Substitutions in a nanobody against a head-to-tail stopper

The target is the head-to-tail stopper from Eubacteriales, possibly a single domain of it: MLGADKTVTITHFGYDSDTDTDVEITRTLRGCSWYGKNKASAGATGLHPVRVYQCRIPEEAVSGSPLEIATGDKITCGDITATVLDWHDNRGRPSPHWYVEAS

The starting nanobody, numbered sequentially along its chain, is: QVQLVESGGGSVQAGGSLRLSCAASGSILSDGTLAWFRQAPGKGREGVAVIATTPRYADAVKGRFTISQDNAKNTLYLQMNSLKPEDTAMYYCAAVWAIIKGLGPDNEKLLDYWGQGTQVTVSS

This is the structural model for those sequences.
């Protein structure tokens, strides 16, 4: 994947029906891109900056079971941990990947 | 891709000990969940032990078996003490590319990669 050699983890909180347990599932994803930027967000007193992180996860970073991503999951790169706000399946693009936005 | 190769099986008298090894490829020991399963003749495959952040064990082996790993050697271990004839089985190493906290030993459907197994035979 272009311009990326970051390792990220995504932690998904779920229920596994096969073992009938609440589980915390952490995937380690290598070769990702990770960028932070400020975006304007509307508040009671007008626009203010919010720190947003954008992560592209190449499809080859995922082995075995499919990657599970949900709003509210935690994503970590280096010292930064953020909460997943949105995600898109971009595996139909020329550089197949998942896109994740977190803050 | 993950390759898992078990070794260390053999025949032992009841009360004896064996240590099983599972050589793993890549970073699965640091990034994944690994487990031991066993299958006795004519029976279903059952979970024995699992390690992600903390070890968990089937009731039948608690206090007798210890799961551990050595990341420098890319190897998962199962120390089996106080062996009983009912421990006779083919033992399998299994793994998945996720750290799954909260997982008990009976987790077969969550594991993507399996070794060919190593036979343990415990005689009376």

All structures and binding effects described here are computed predictions, and none has been measured in an experiment.

What happens when D112I is made in the nanobody's CDR3?

Result: The substitution is predicted to be harmful. D112 lies against target G64 and hydrogen bonds to S65, including its backbone. Isoleucine has no polar side-chain atoms to do this and only grazes S65, while binder W97 also loses contact with target S63. The starting design remains the parent sequence.

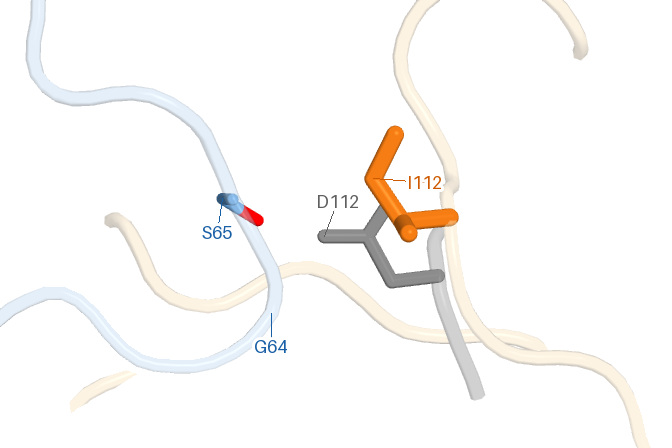
D112I beside target G64 and S65, with the old side chain gray, the new one orange and target residues blue. Dashes in these pictures mark polar contacts in a single prediction; only those that persist from model to model count as bonds in the text.

How does W97D, also in CDR3, compare with the parent sequence?

Result: It ranks about level and is not kept. W97 rests against target S63 and hydrogen bonds through its backbone to R27. Aspartate retains that bond, forms a salt bridge with R27 and hydrogen bonds to S63; binder K101 also gains a salt bridge to target E24. These polar gains may only offset the loss of the large ring.

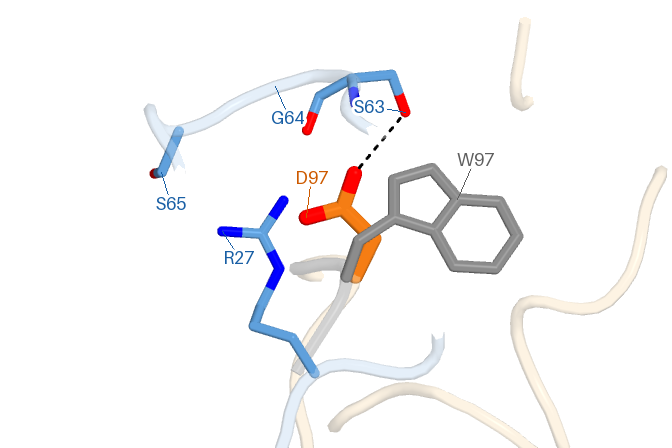
W97D with target R27, S63, G64 and S65.

What is the effect of I100V in CDR3?

Result: The modelled interface deteriorates, so I100 stays. Both side chains touch the hydrophobic V23 and I25 on a target strand. Valine is one carbon shorter and probably covers this patch less fully.

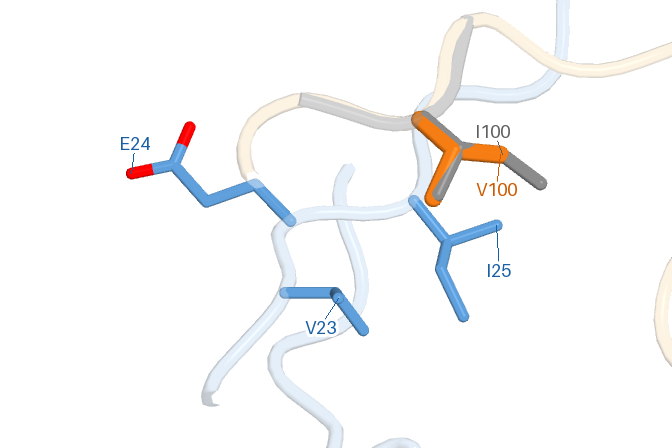
I100V with target V23, E24 and I25.

How does a mutant combining W97D, A98P and G102Y in CDR3 fare?

Result: It ranks far lower and is dropped. The model cannot place it reliably, so its contacts are unknown. In the parent sequence, A98 lies against target R27 and G102 skims T21, D22 and V23. W97D alone is tolerated, which casts suspicion on proline restricting the backbone or tyrosine crowding the target, but this mutant cannot separate them.

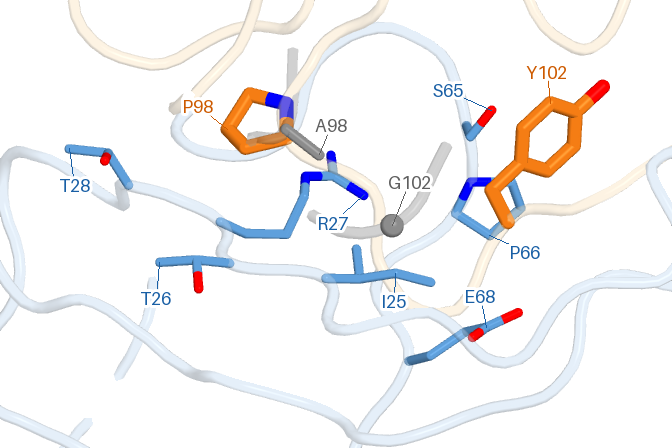
G102Y and A98P laid onto the parent sequence's pose, near target I25 to T28, S65, P66 and E68.

What does D112Y do in CDR3?

Result: This substitution is computed to be unfavorable, and D112 stays. Tyrosine spreads over target G64, S65 and P66 and hydrogen bonds to the G64 backbone, while binder W97 trades contact with target S63 for R27. The aspartate's hydrogen bonds to S65 disappear, and the broader contact apparently does not replace them.

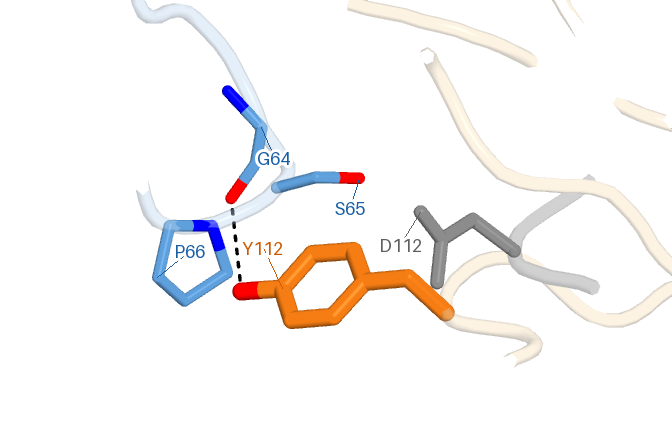
D112Y with target G64, S65 and P66.

How does the CDR3 substitution L103F rank?

Result: It ranks lower and is set aside. Leucine lightly brushes target D16 and T19, whereas phenylalanine makes no consistent contact, although binder N107 gains a hydrogen bond to target D16. Such marginal contacts do not clearly explain the decline.

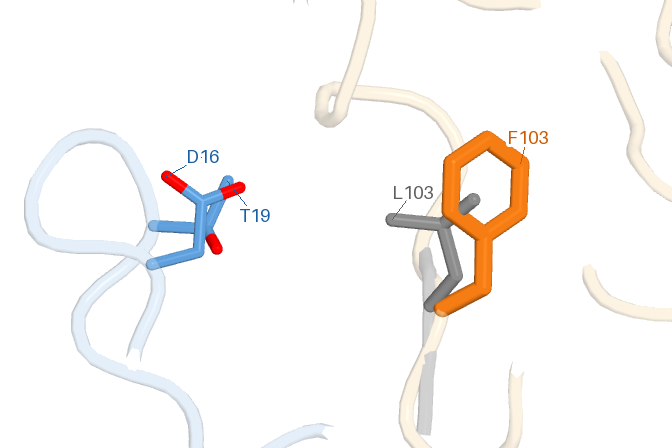
L103F with target D16 and T19.

What follows from S30T and D31A in CDR1 together with N107D in CDR3?

Result: The combination is predicted to be very harmful and is discarded, with no dependable binding pose. In the parent sequence, binder S30 and N107 only graze target R30 and T19, respectively, but D31 touches target T28 and forms a salt bridge with R30. Alanine cannot make that bridge, and N107D adds negative charge near an acidic target region. Either could contribute.

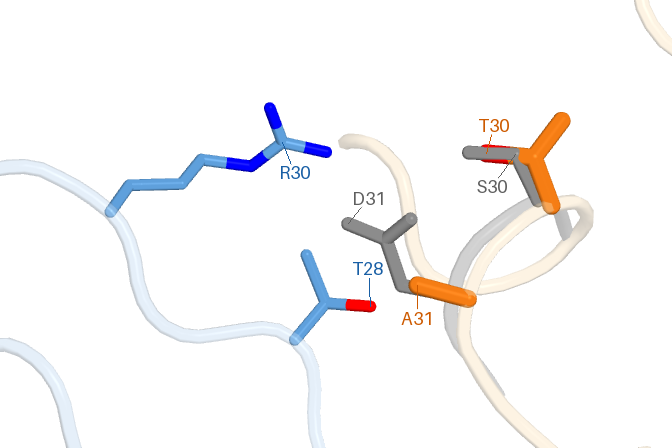
D31A and S30T laid onto the parent sequence's pose, with target T28 and R30.

Does K109R in CDR3 change the ranking?

Result: It is predicted to be harmless but brings no gain, so K109 stays. Lysine lies against target D18, and arginine forms a salt bridge with it. Either positive side chain seems to suit this acidic loop.

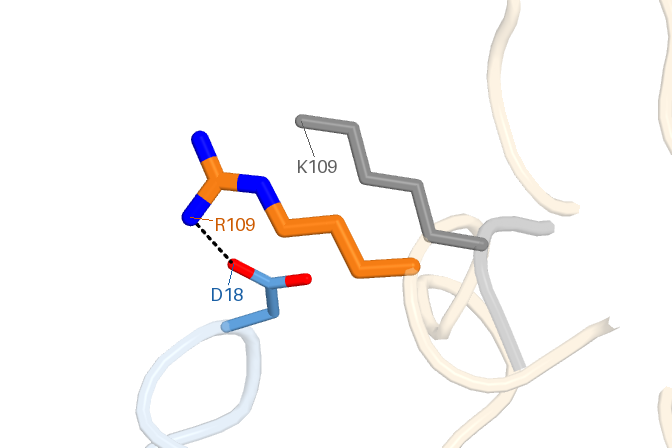
K109R with target D18.

How does a mutant with S27E in CDR1 and I99Y and D112N in CDR3 compare?

Result: It ranks much lower, has no trustworthy pose and is not kept. In the parent sequence, binder S27 is just within reach of target R30, I99 hydrogen bonds backbone to backbone with target T26, and D112 bonds to target S65. A bulky tyrosine might disturb the backbone pairing, and asparagine removes a charge, but no single cause is established.

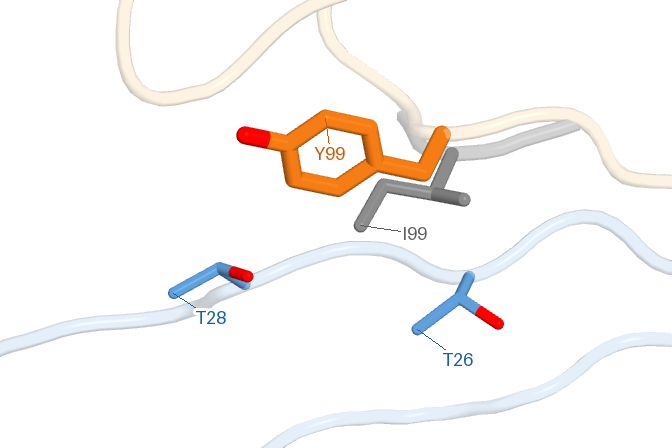
I99Y with target T26 and T28.

What happens with G102S alone in CDR3?

Result: The modelled interface deteriorates sharply, leaving no reliable pose, and glycine stays. G102 has only faint contact with target T21, D22 and V23. It may allow a backbone shape or close approach that even a small side chain prevents, which would also fit the outcome of the mutant containing G102Y.

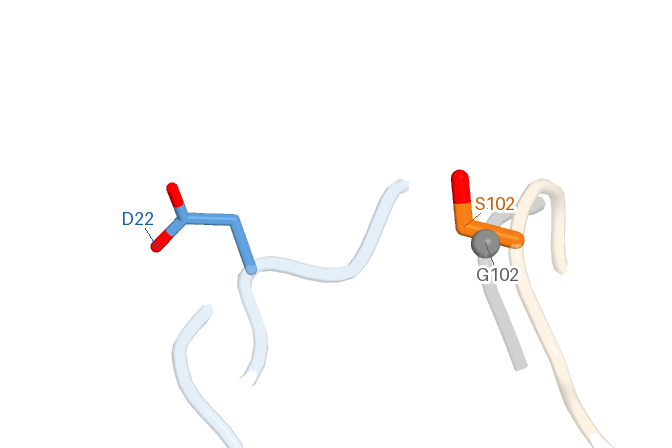
G102S with target D22.

What is the effect of L110F in CDR3?

Result: It is predicted to be helpful, and this mutant becomes the parent sequence. Like leucine, phenylalanine rests against target D16, while binder K109 shifts from touching target D18 to forming a salt bridge with D16. The larger ring may fill the space better and help position the lysine.

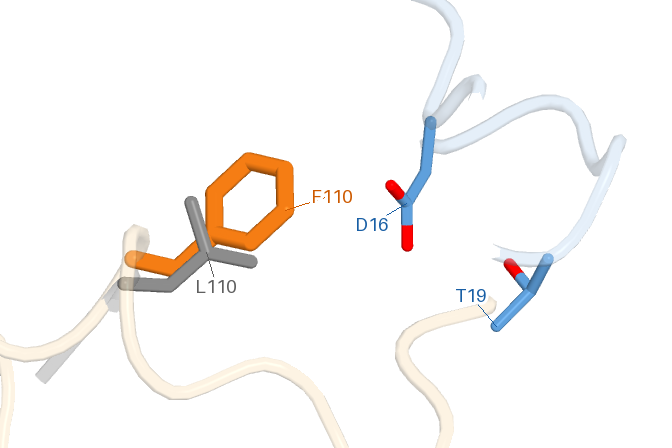
L110F with target D16 and T19.

With F110 in place, how does D112V fare?

Result: The mutant ranks lower, so D112 is retained. Valine gives up the aspartate's contact with target G64 and hydrogen bonds to S65, and finds no lasting partner. As with isoleucine and tyrosine earlier, nothing seems to take over the bonding to S65.

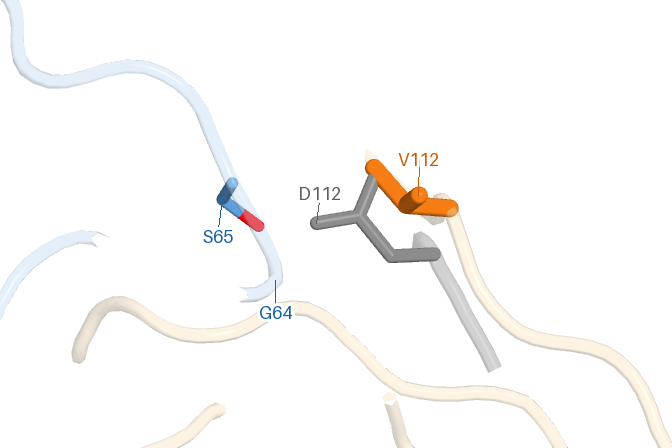
D112V with target G64 and S65.

What does Y113K do at the end of CDR3?

Result: The ranking is essentially unchanged, and Y113 stays. Tyrosine touches target G64 and hydrogen bonds to its backbone, whereas lysine has no persistent contact. Those interactions appear dispensable here.

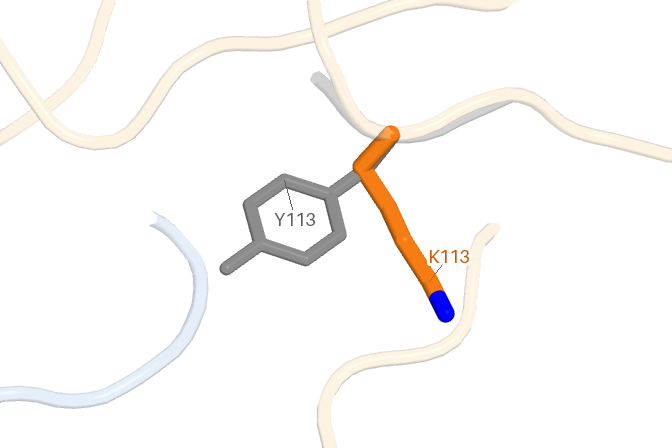
Y113K, with the old binder laid onto the new pose and no target residue close enough to draw.

How do D31E in CDR1 and W97D and G104H in CDR3 perform together?

Result: The modelled interface improves, and all three enter the parent sequence. E31 preserves the contact with target T28 and the salt bridge to R30. D97 exchanges tryptophan's backbone bond to target R27 and contact with S63 for a salt bridge to R27 and a hydrogen bond to S63. H104 reaches target T19, where glycine had no regular contact, and binder F110 now meets target V23 and I25. W97D alone was neutral in an earlier background, and no individual substitution can be credited.

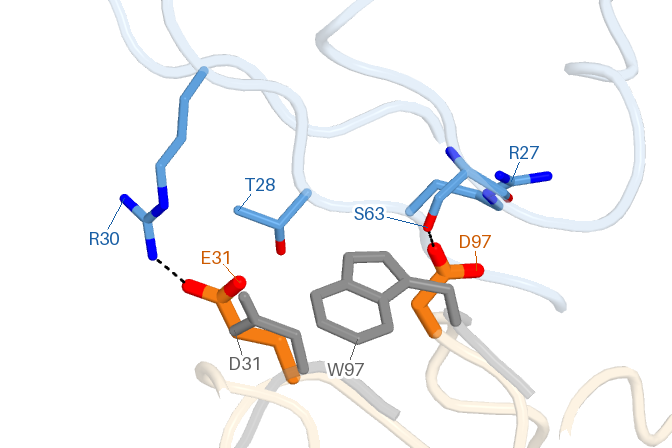
D31E and W97D with target R27, T28, R30 and S63.

What happens when CDR3 position 97 is lengthened by D97E?

Result: The change is computed to be neutral, and D97 stays. Glutamate keeps the hydrogen bond to target S63 but loses the salt bridge to R27, and binder F110 loses contact with target V23 and I25. Neither loss appears decisive.

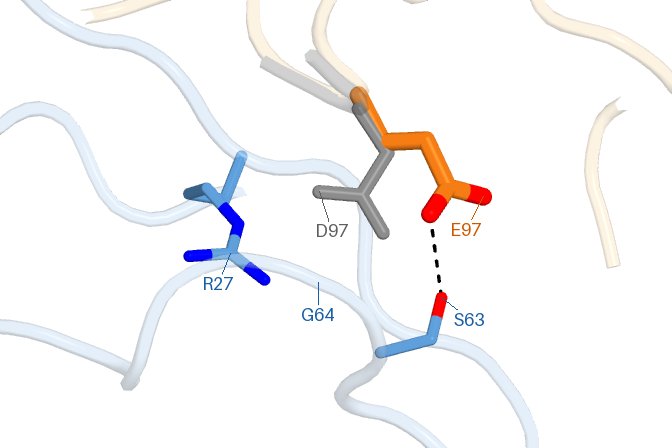
D97E with target R27, S63 and G64.

How does D112I fare in the current parent sequence?

Result: It is computed to be favorable and is carried forward. Isoleucine gives up the hydrogen bonds to target S65 but sits against both G64 and S65. Binder D97 releases target S63, gains a backbone bond to R27, and now touches G64 and hydrogen bonds to its backbone; it also bonds to S65 in this mutant. Binder F110 loses contact with target V23 and I25.

The same substitution was predicted to be harmful in the starting design. A plausible explanation is that D97 can take over the polar bonding to this loop, which W97 did not, and removing D112 may also ease repulsion between the aspartates. Other positions differ too, so this remains an inference.

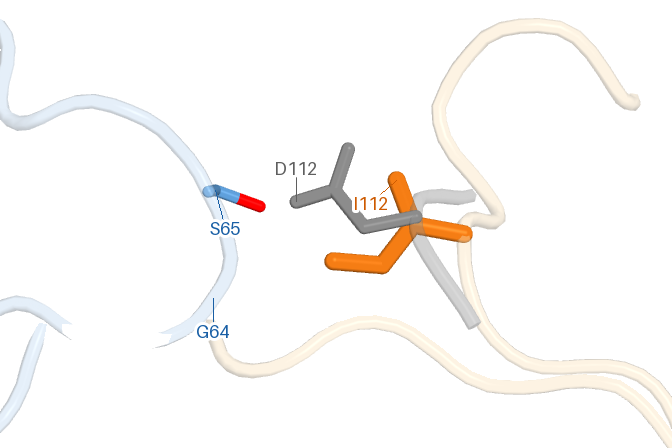
D112I with target G64 and S65.

What is the effect of D97P in CDR3?

Result: The mutant ranks lower and is not adopted. Proline keeps the backbone bond to target R27 but loses the salt bridge and the contacts and hydrogen bonds with G64 and S65. Binder K109 gains contact with target D18, apparently without compensating. With I112 present, position 97 seems to be needed for polar bonding to the loop.

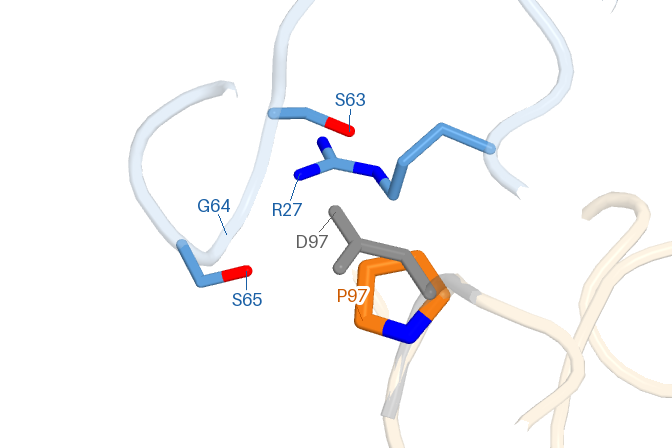
D97P with target R27, S63, G64 and S65.

The best design carries D31E, W97D, G104H, L110F and D112I, and ranks far higher than the start, with a confidently predicted interface: QVQLVESGGGSVQAGGSLRLSCAASGSILSEGTLAWFRQAPGKGREGVAVIATTPRYADAVKGRFTISQDNAKNTLYLQMNSLKPEDTAMYYCAAVDAIIKGLHPDNEKFLIYWGQGTQVTVSS

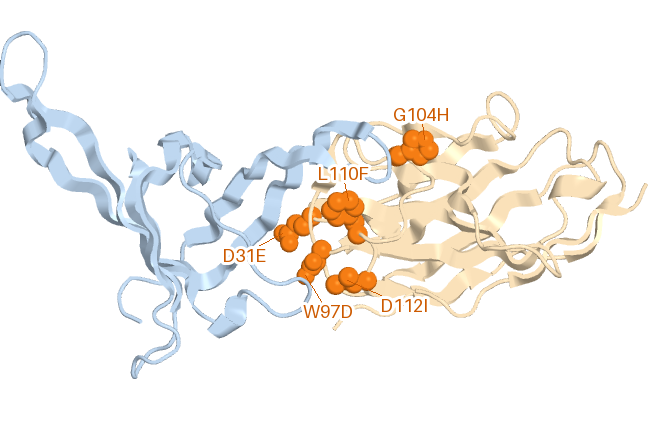
The final complex, with the target pale blue, the binder pale orange and side chains that differ from the start as orange spheres.

The predictions favor a CDR3 that runs along the target strand, with binder I99 and K101 bonding backbone to backbone to target T26 and E24, and K101 adding a salt bridge to E24. Target V23 and I25 are better covered by isoleucine than valine at binder position 100. The acidic target D16 and D18 suit a positive residue at 109, with phenylalanine preferred to leucine at 110. Binder N107 hydrogen bonds to target D16 and joins H104 against T19, though neither was tested alone.

On the target's basic side, the predictions favor an acidic binder residue at 31 for target R30. Target G64 and S65 appear to need a polar partner, supplied by aspartate at binder 112 or, in the best design, by aspartate at 97, which also pairs with target R27 while I112 adds nonpolar contact. The predictions argue against removing D112 without such a replacement, putting proline at 97, shortening I100, placing phenylalanine at 103 or giving G102 a side chain.